# Substitutions in a minibinder against an Actinomycetes protein

The target is an unannotated protein from an Actinomycetes bacterium, or possibly one domain of it.

Target sequence: MEACGLINNSDARVLKEAWVLSSSIRSNAMLYLNKRTDVLPLDRQQLEGIARLSGYPRGGASSLEQDYLAATRRGRAVFEKLFFD

Starting minibinder: SIKDSVLEFFSMIMGVKFREVPDPAAVPPGDIAPSPRGKSDRFALEADDGEEYIVEYAYDPDDEVLDLKITLVSDPSKTMELRMEVDESELN

Structure prediction before any mutation:
Amino acid sequence: MEACGLINNSDARVLKEAWVLSSSIRSNAMLYLNKRTDVLPLDRQQLEGIARLSGYPRGGASSLEQDYLAATRRGRAVFEKLFFD
Amino acid sequence: SIKDSVLEFFSMIMGVKFREVPDPAAVPPGDIAPSPRGKSDRFALEADDGEEYIVEYAYDPDDEVLDLKITLVSDPSKTMELRMEVDESELN
């Protein structure tokens, strides 16, 4: 019996934060763009609209983008550690 | 659906496309217990790099807890299990 694949609390928190942020973006993209998305929009007006729906202040598209990139970078690192060394 | 949410999450995290593929059935079922009023399923994904993963999940709408287990098909000893609170409305 192998006890592999169980993740520590720090790694779980990273993945949960990435899930929450990406889920919020997908939900708000559906509201703003009326389409499902699996990537962050590149259009700045679309990104600003999603940021406003996600609770960012006026002009918050860059902040949303930076939060997204940081969360996905951390989440990807956990994924790669668990599956690829 | 929950499957779509998982697929979209992994695509966003990894920055590559994942697609559903036929389950090879070579990987044994995991030990994710379904809730009495919940949903559970198993499906396979392929990443653009050619690696395949088995996803198993159980979602309990009463607790709003998603239990998610991912197994690498090429090395099934490599798995990830994540439990998290997810609002049912977020699982389009």

All structures and outcomes below are model predictions, with no experimental test behind them.

## 1. F10I

F10, in the binder's first helix, rests against the target's F79. What does the smaller isoleucine of F10I do?

Predicted binding is essentially unchanged, so the starting design remains the running best. I10 finds no lasting partner, but the binder's D4 gains a salt bridge to target R26. Such adjustments may offset the lost aromatic contact.

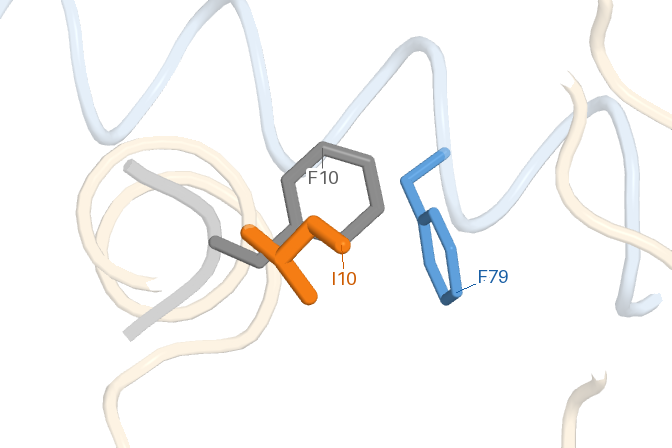
F10I beside target F79, with the old side chain in gray, the new one in orange and target residues in blue. Throughout, dashed lines are the polar contacts of just the one model drawn; some don't hold up in repeat predictions, and the text doesn't count them.

## 2. F10V

What if the same binder ring, which meets target F79, shrinks to valine in F10V?

The modelled interface is about as good as before, and the variant is set aside. V10 also loses touch with the target, suggesting that the contact with F79 is dispensable.

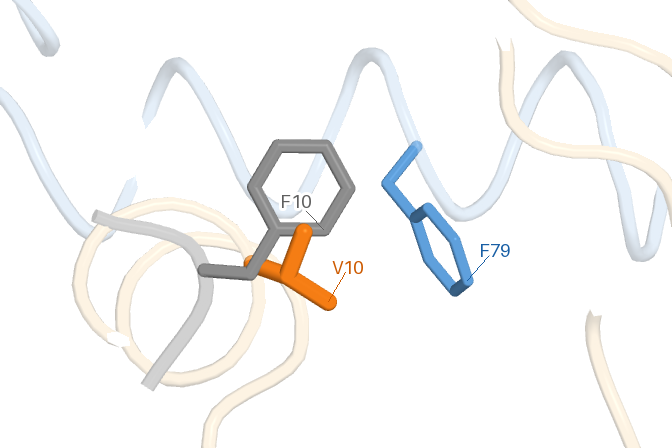
F10V with target F79.

## 3. F10I and E81T

Binder E81, on strand 5, only grazes the target's L6 and I7. What happens when E81T accompanies F10I, which removes the ring touching target F79?

Predicted binding stays level, and neither substitution is kept. T81 brushes target A3, C4 and I7, while the helix contacts shift much as with F10I alone. Position 81 seems to contribute little.

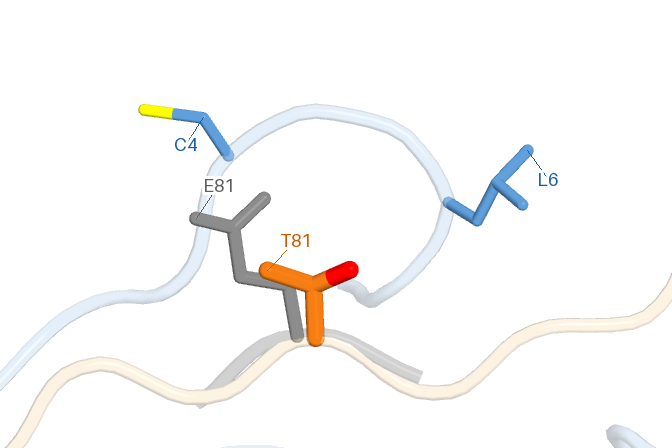
E81T near target C4 and L6.

## 4. S77T

The binder's loop residue S77 has no regular contact with the target. Does the extra methyl group of S77T matter?

It is expected neither to help nor to hurt, and the running best stands. T77 likewise stays clear of the target, which probably explains the indifference.

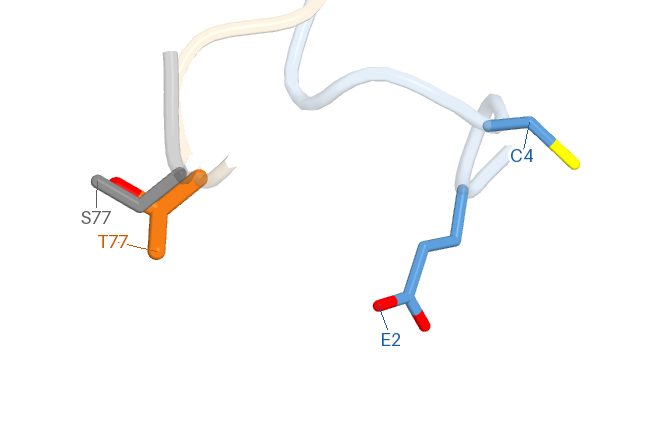
S77T with target E2 and C4.

## 5. T79G

On binder strand 5, T79 lightly touches target G5, L6 and F83. What follows when T79G removes its side chain?

Predicted binding holds steady, and the substitution is not adopted. G79 is just as peripheral, although binder E81 gains a backbone hydrogen bond with target I7. Glycine often destabilizes strands, but no net cost appears here.

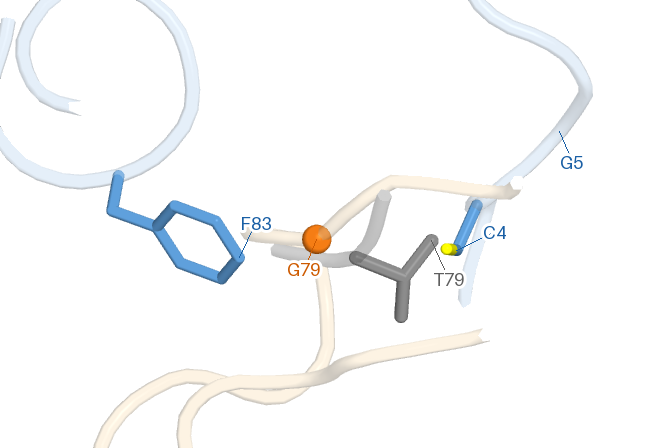
T79G near target C4, G5 and F83.

## 6. K78Y and E90A

Binder K78, on strand 5, lies against target F83, while E90, in a loop, has no settled partner. How does a variant with K78Y and E90A fare?

Predicted binding is far weaker, and the pair is rejected. The binder can no longer be placed reliably on the target, so there are no contacts to interpret. Tyrosine might fit poorly where lysine's flexible chain lay, but neither substitution can be singled out.

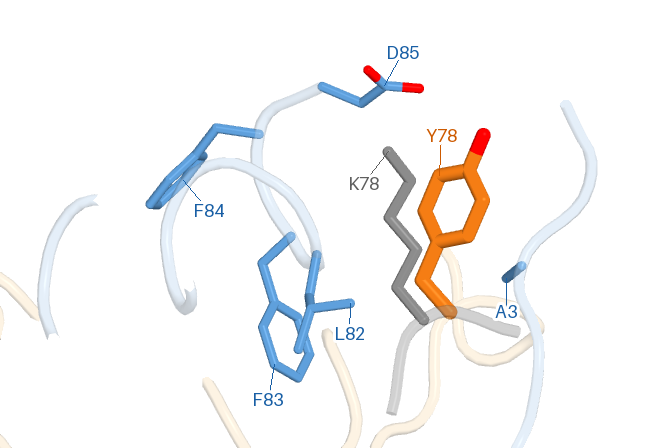
K78Y with target A3, L82, F83, F84 and D85.

## 7. R83N

R83, on binder strand 5, forms a hydrogen bond involving backbone with target K16. What is the effect of R83N?

Predicted binding is much the same, leaving the starting design in place. N83 loses that bond and merely skims target M1, E2 and A3. The bond apparently adds little.

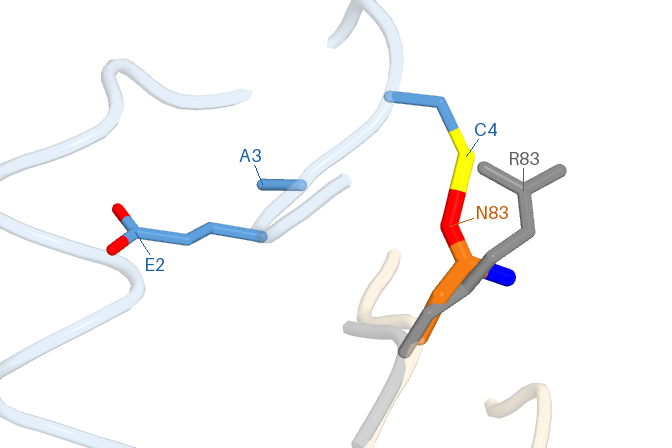
R83N near target E2, A3 and C4.

## 8. D4R and F9M

In the binder's first helix, D4 makes glancing contact with target R36, and F9 sits against target A18 and W19. What do D4R and F9M do together?

The modelled interface improves, and this variant becomes the running best. M9 stretches along target W19, S22, S23 and R26, while R4 lies against target R36 despite their shared positive charge. Binder S5 gains a hydrogen bond to R36. Flexible methionine may follow the target helix better than a rigid ring, though the two substitutions' contributions cannot be separated.

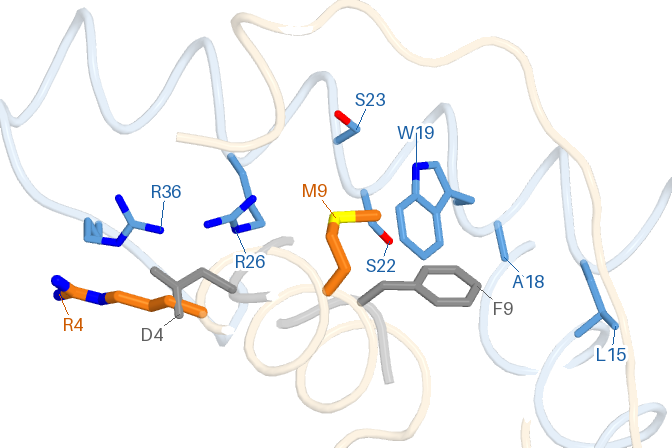
F9M and D4R with target residues including W19, S22, S23, R26 and R36.

## 9. E8W

The binder's helical E8 forms salt bridges with target R26 and R36 and touches D38. How does the tryptophan of E8W compare?

Predicted binding is reduced, so E8 stays. W8 lies against R26 and D38 but cannot form salt bridges. A large neutral surface appears to be a poor exchange for a negative charge between arginines.

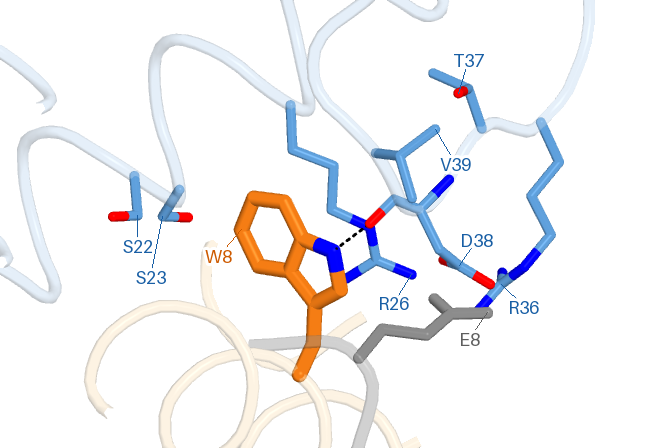
E8W with target residues including R26, R36 and D38.

## 10. E85P

Binder E85, on strand 5, makes no persistent contact with the target. What does proline do here in E85P?

Predicted binding is stronger, and the substitution joins the running best. P85 settles against target K16, and binder M80 picks up target F79. Proline restricts backbone motion, so it may hold this stretch in a shape that suits the target.

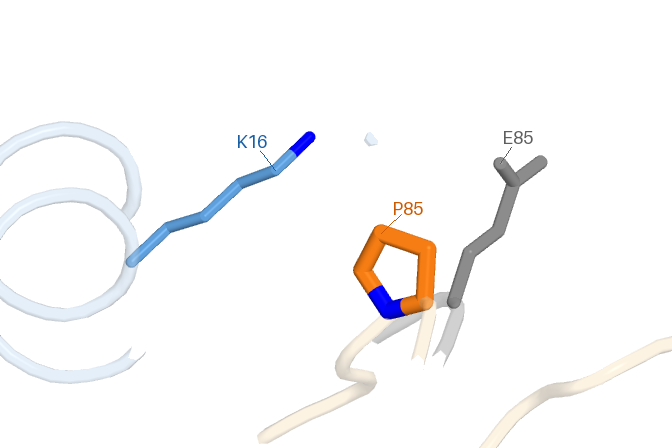
E85P beside target K16.

## 11. E90Q

In the running best, the binder's loop residue E90 hydrogen-bonds to target S23. What happens when E90Q removes its charge?

The modelled interface deteriorates, and E90 is retained. Q90 keeps the hydrogen bond, but binder P85 loses target K16. The acid may be favored because target R26 is nearby, although the contacts alone do not establish this.

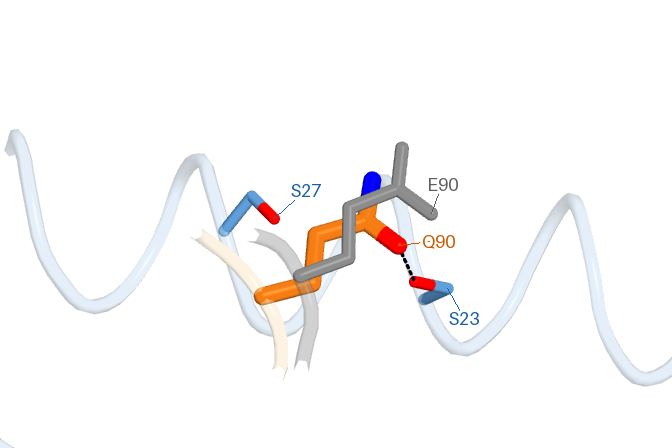
E90Q with target S23 and S27.

## 12. M84Y

M84, on binder strand 5, nestles against target K16 and W19. What does an aromatic side chain bring in M84Y?

The substitution is expected to hurt and is dropped. Y84 touches the same residues, while binder N92 loses a backbone hydrogen bond to target R36. The contacts give no clear cause; the stiffer ring may simply fit less well.

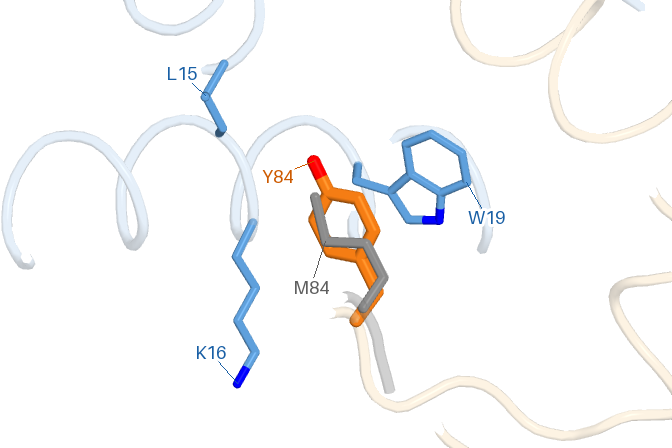
M84Y with target L15, K16 and W19.

## 13. E8D

Binder E8 bridges to target R26 and R36. What if E8D keeps the charge but shortens the side chain?

Predicted binding is weaker, and the running best keeps its glutamate. D8 holds the salt bridge to R26, loses the one to R36, and sits close to the target's negatively charged D38. Together with E8W, this suggests that the position needs both charge and reach.

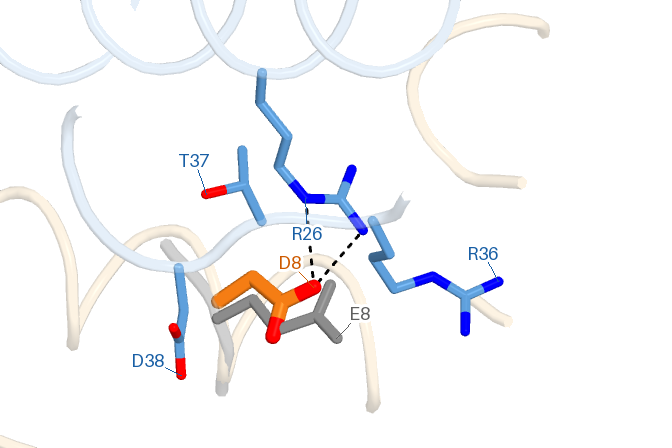
D8 replacing E8 (E8D) among target R26, R36, T37 and D38.

## 14. S5V

S5, in the binder's first helix, hydrogen-bonds to target R36. What comes of trading its hydroxyl for a nonpolar branch in S5V?

Predicted binding is improved, making this the new running best. V5 gives up the bond and only brushes target R26. Elsewhere, binder P85 gains a backbone hydrogen bond to target W19, and binder M84 reaches target L15. The benefit may therefore come from a reseating of the binder more than from valine's own contacts.

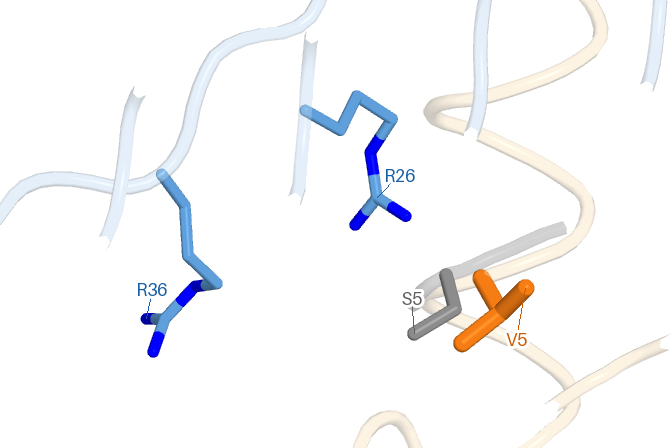
S5V near target R26 and R36.

## 15. E51N

Binder E51, on strand 3, leans on target F84. Does the shorter, neutral side chain of E51N make a difference?

Predicted binding hardly moves, and the variant is not carried forward. N51 still meets F84, so this contact seems not to depend on charge.

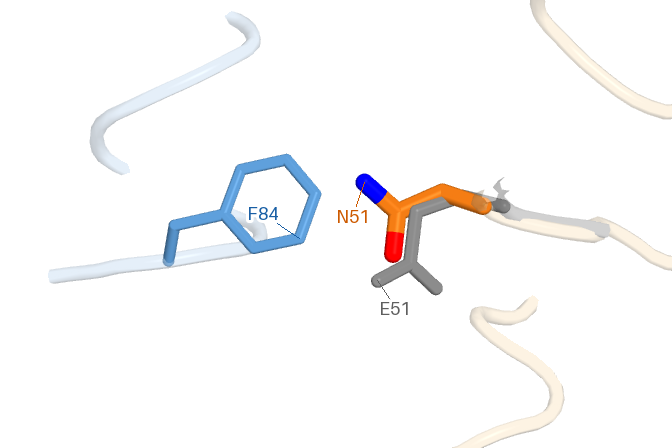
E51N beside target F84.

## 16. K17E and E90R

In the binder's loops, K17 forms a salt bridge with target D38, while E90 now forms one with target R26 and hydrogen-bonds to S27. What happens when K17E and E90R reverse both charges?

The modelled interface deteriorates sharply, and both are discarded. E17 loses contact with the target, R90 rests against target S24, and binder M12 slips off target I25 and R26. Each new charge matches that of its former partner, so repulsion is plausible, but the cost cannot be divided between them.

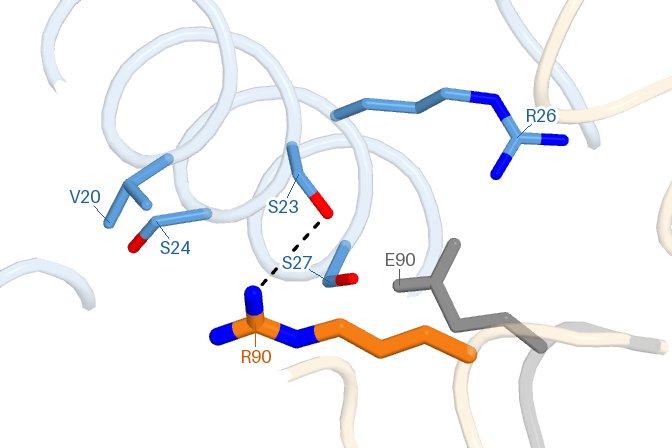
E90R with target V20, S23, S24, R26 and S27.

## 17. K78G

Binder K78 lies against target F83. What does removing its side chain with K78G do?

Predicted binding is greatly reduced, so lysine stays. G78 scarcely reaches F83, and binder V86 loses target W19. Lysine's hydrocarbon stem probably helps cover the F83 ring, and glycine may also loosen the strand. The earlier variant containing K78Y is consistent with a sensitive position.

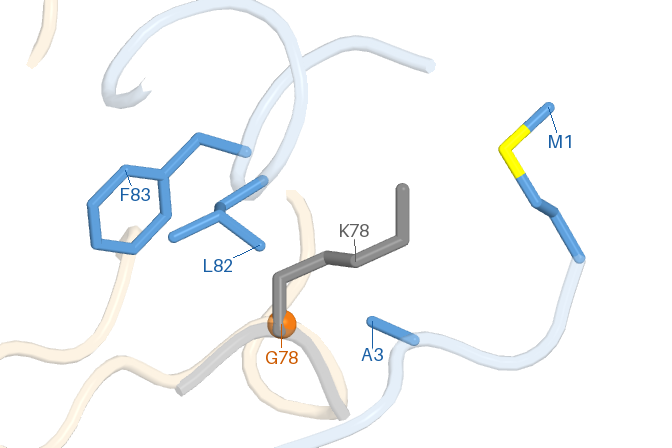
K78G with target M1, A3, L82 and F83.

## 18. S77W

Binder S77 still has no stable target partner. What does the much larger side chain of S77W do?

Predicted binding is about the same, and the running best is retained. W77 reaches target C4, but binder M80 loses target I7. As with S77T, this peripheral position seems to have little influence.

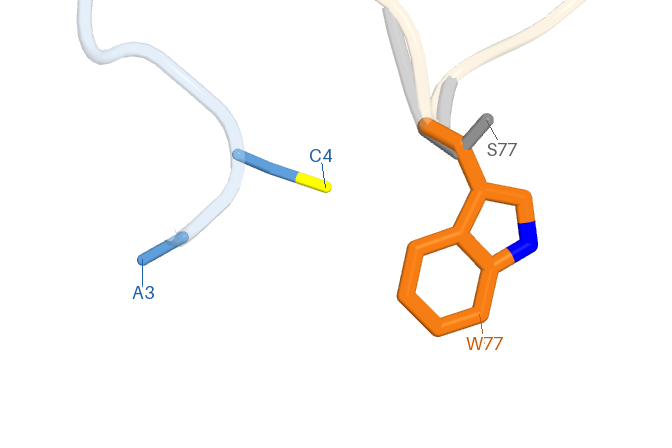
S77W near target A3 and C4.

## What this target wants

The best design overall is variant 14, which carries D4R, S5V, F9M and E85P. Its modelled interface is confident, and its predicted binding is far stronger than the starting design's.

Final sequence: SIKRVVLEMFSMIMGVKFREVPDPAAVPPGDIAPSPRGKSDRFALEADDGEEYIVEYAYDPDDEVLDLKITLVSDPSKTMELRMPVDESELN

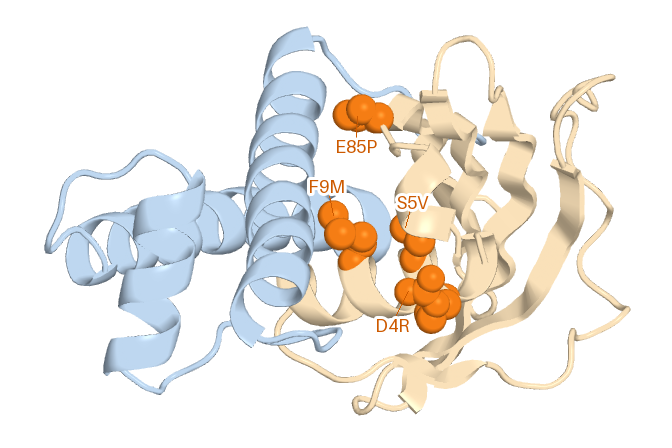
The final complex, with the target pale blue, the binder pale orange and side chains that differ from the start as orange spheres.

The predictions favor nonpolar cover for the target's aromatic residues. Binder M9, F10, I13, L66, L68, M84, P85 and V86 surround target W19, while binder Y53, I70, L72, M80 and the stem of K78 cover target F83. Binder M12 and M14, never varied, extend the interface to target Y68 and R76. Methionine suits position 84 better than tyrosine, and proline at 85 and valine at 5 each help in the models. Methionine at 9 is supported only together with arginine at 4.

At the charged patch, the predictions favor binder E8 reaching target R26 and R36, binder E90 near R26, and binder K17 opposite target D38. They argue against shortening E8, neutralizing E8 or E90, reversing K17 and E90 together, or stripping away the K78 side chain. Binder positions 10, 51, 77, 79, 81 and 83 tolerate the substitutions tried, but show no predicted gain.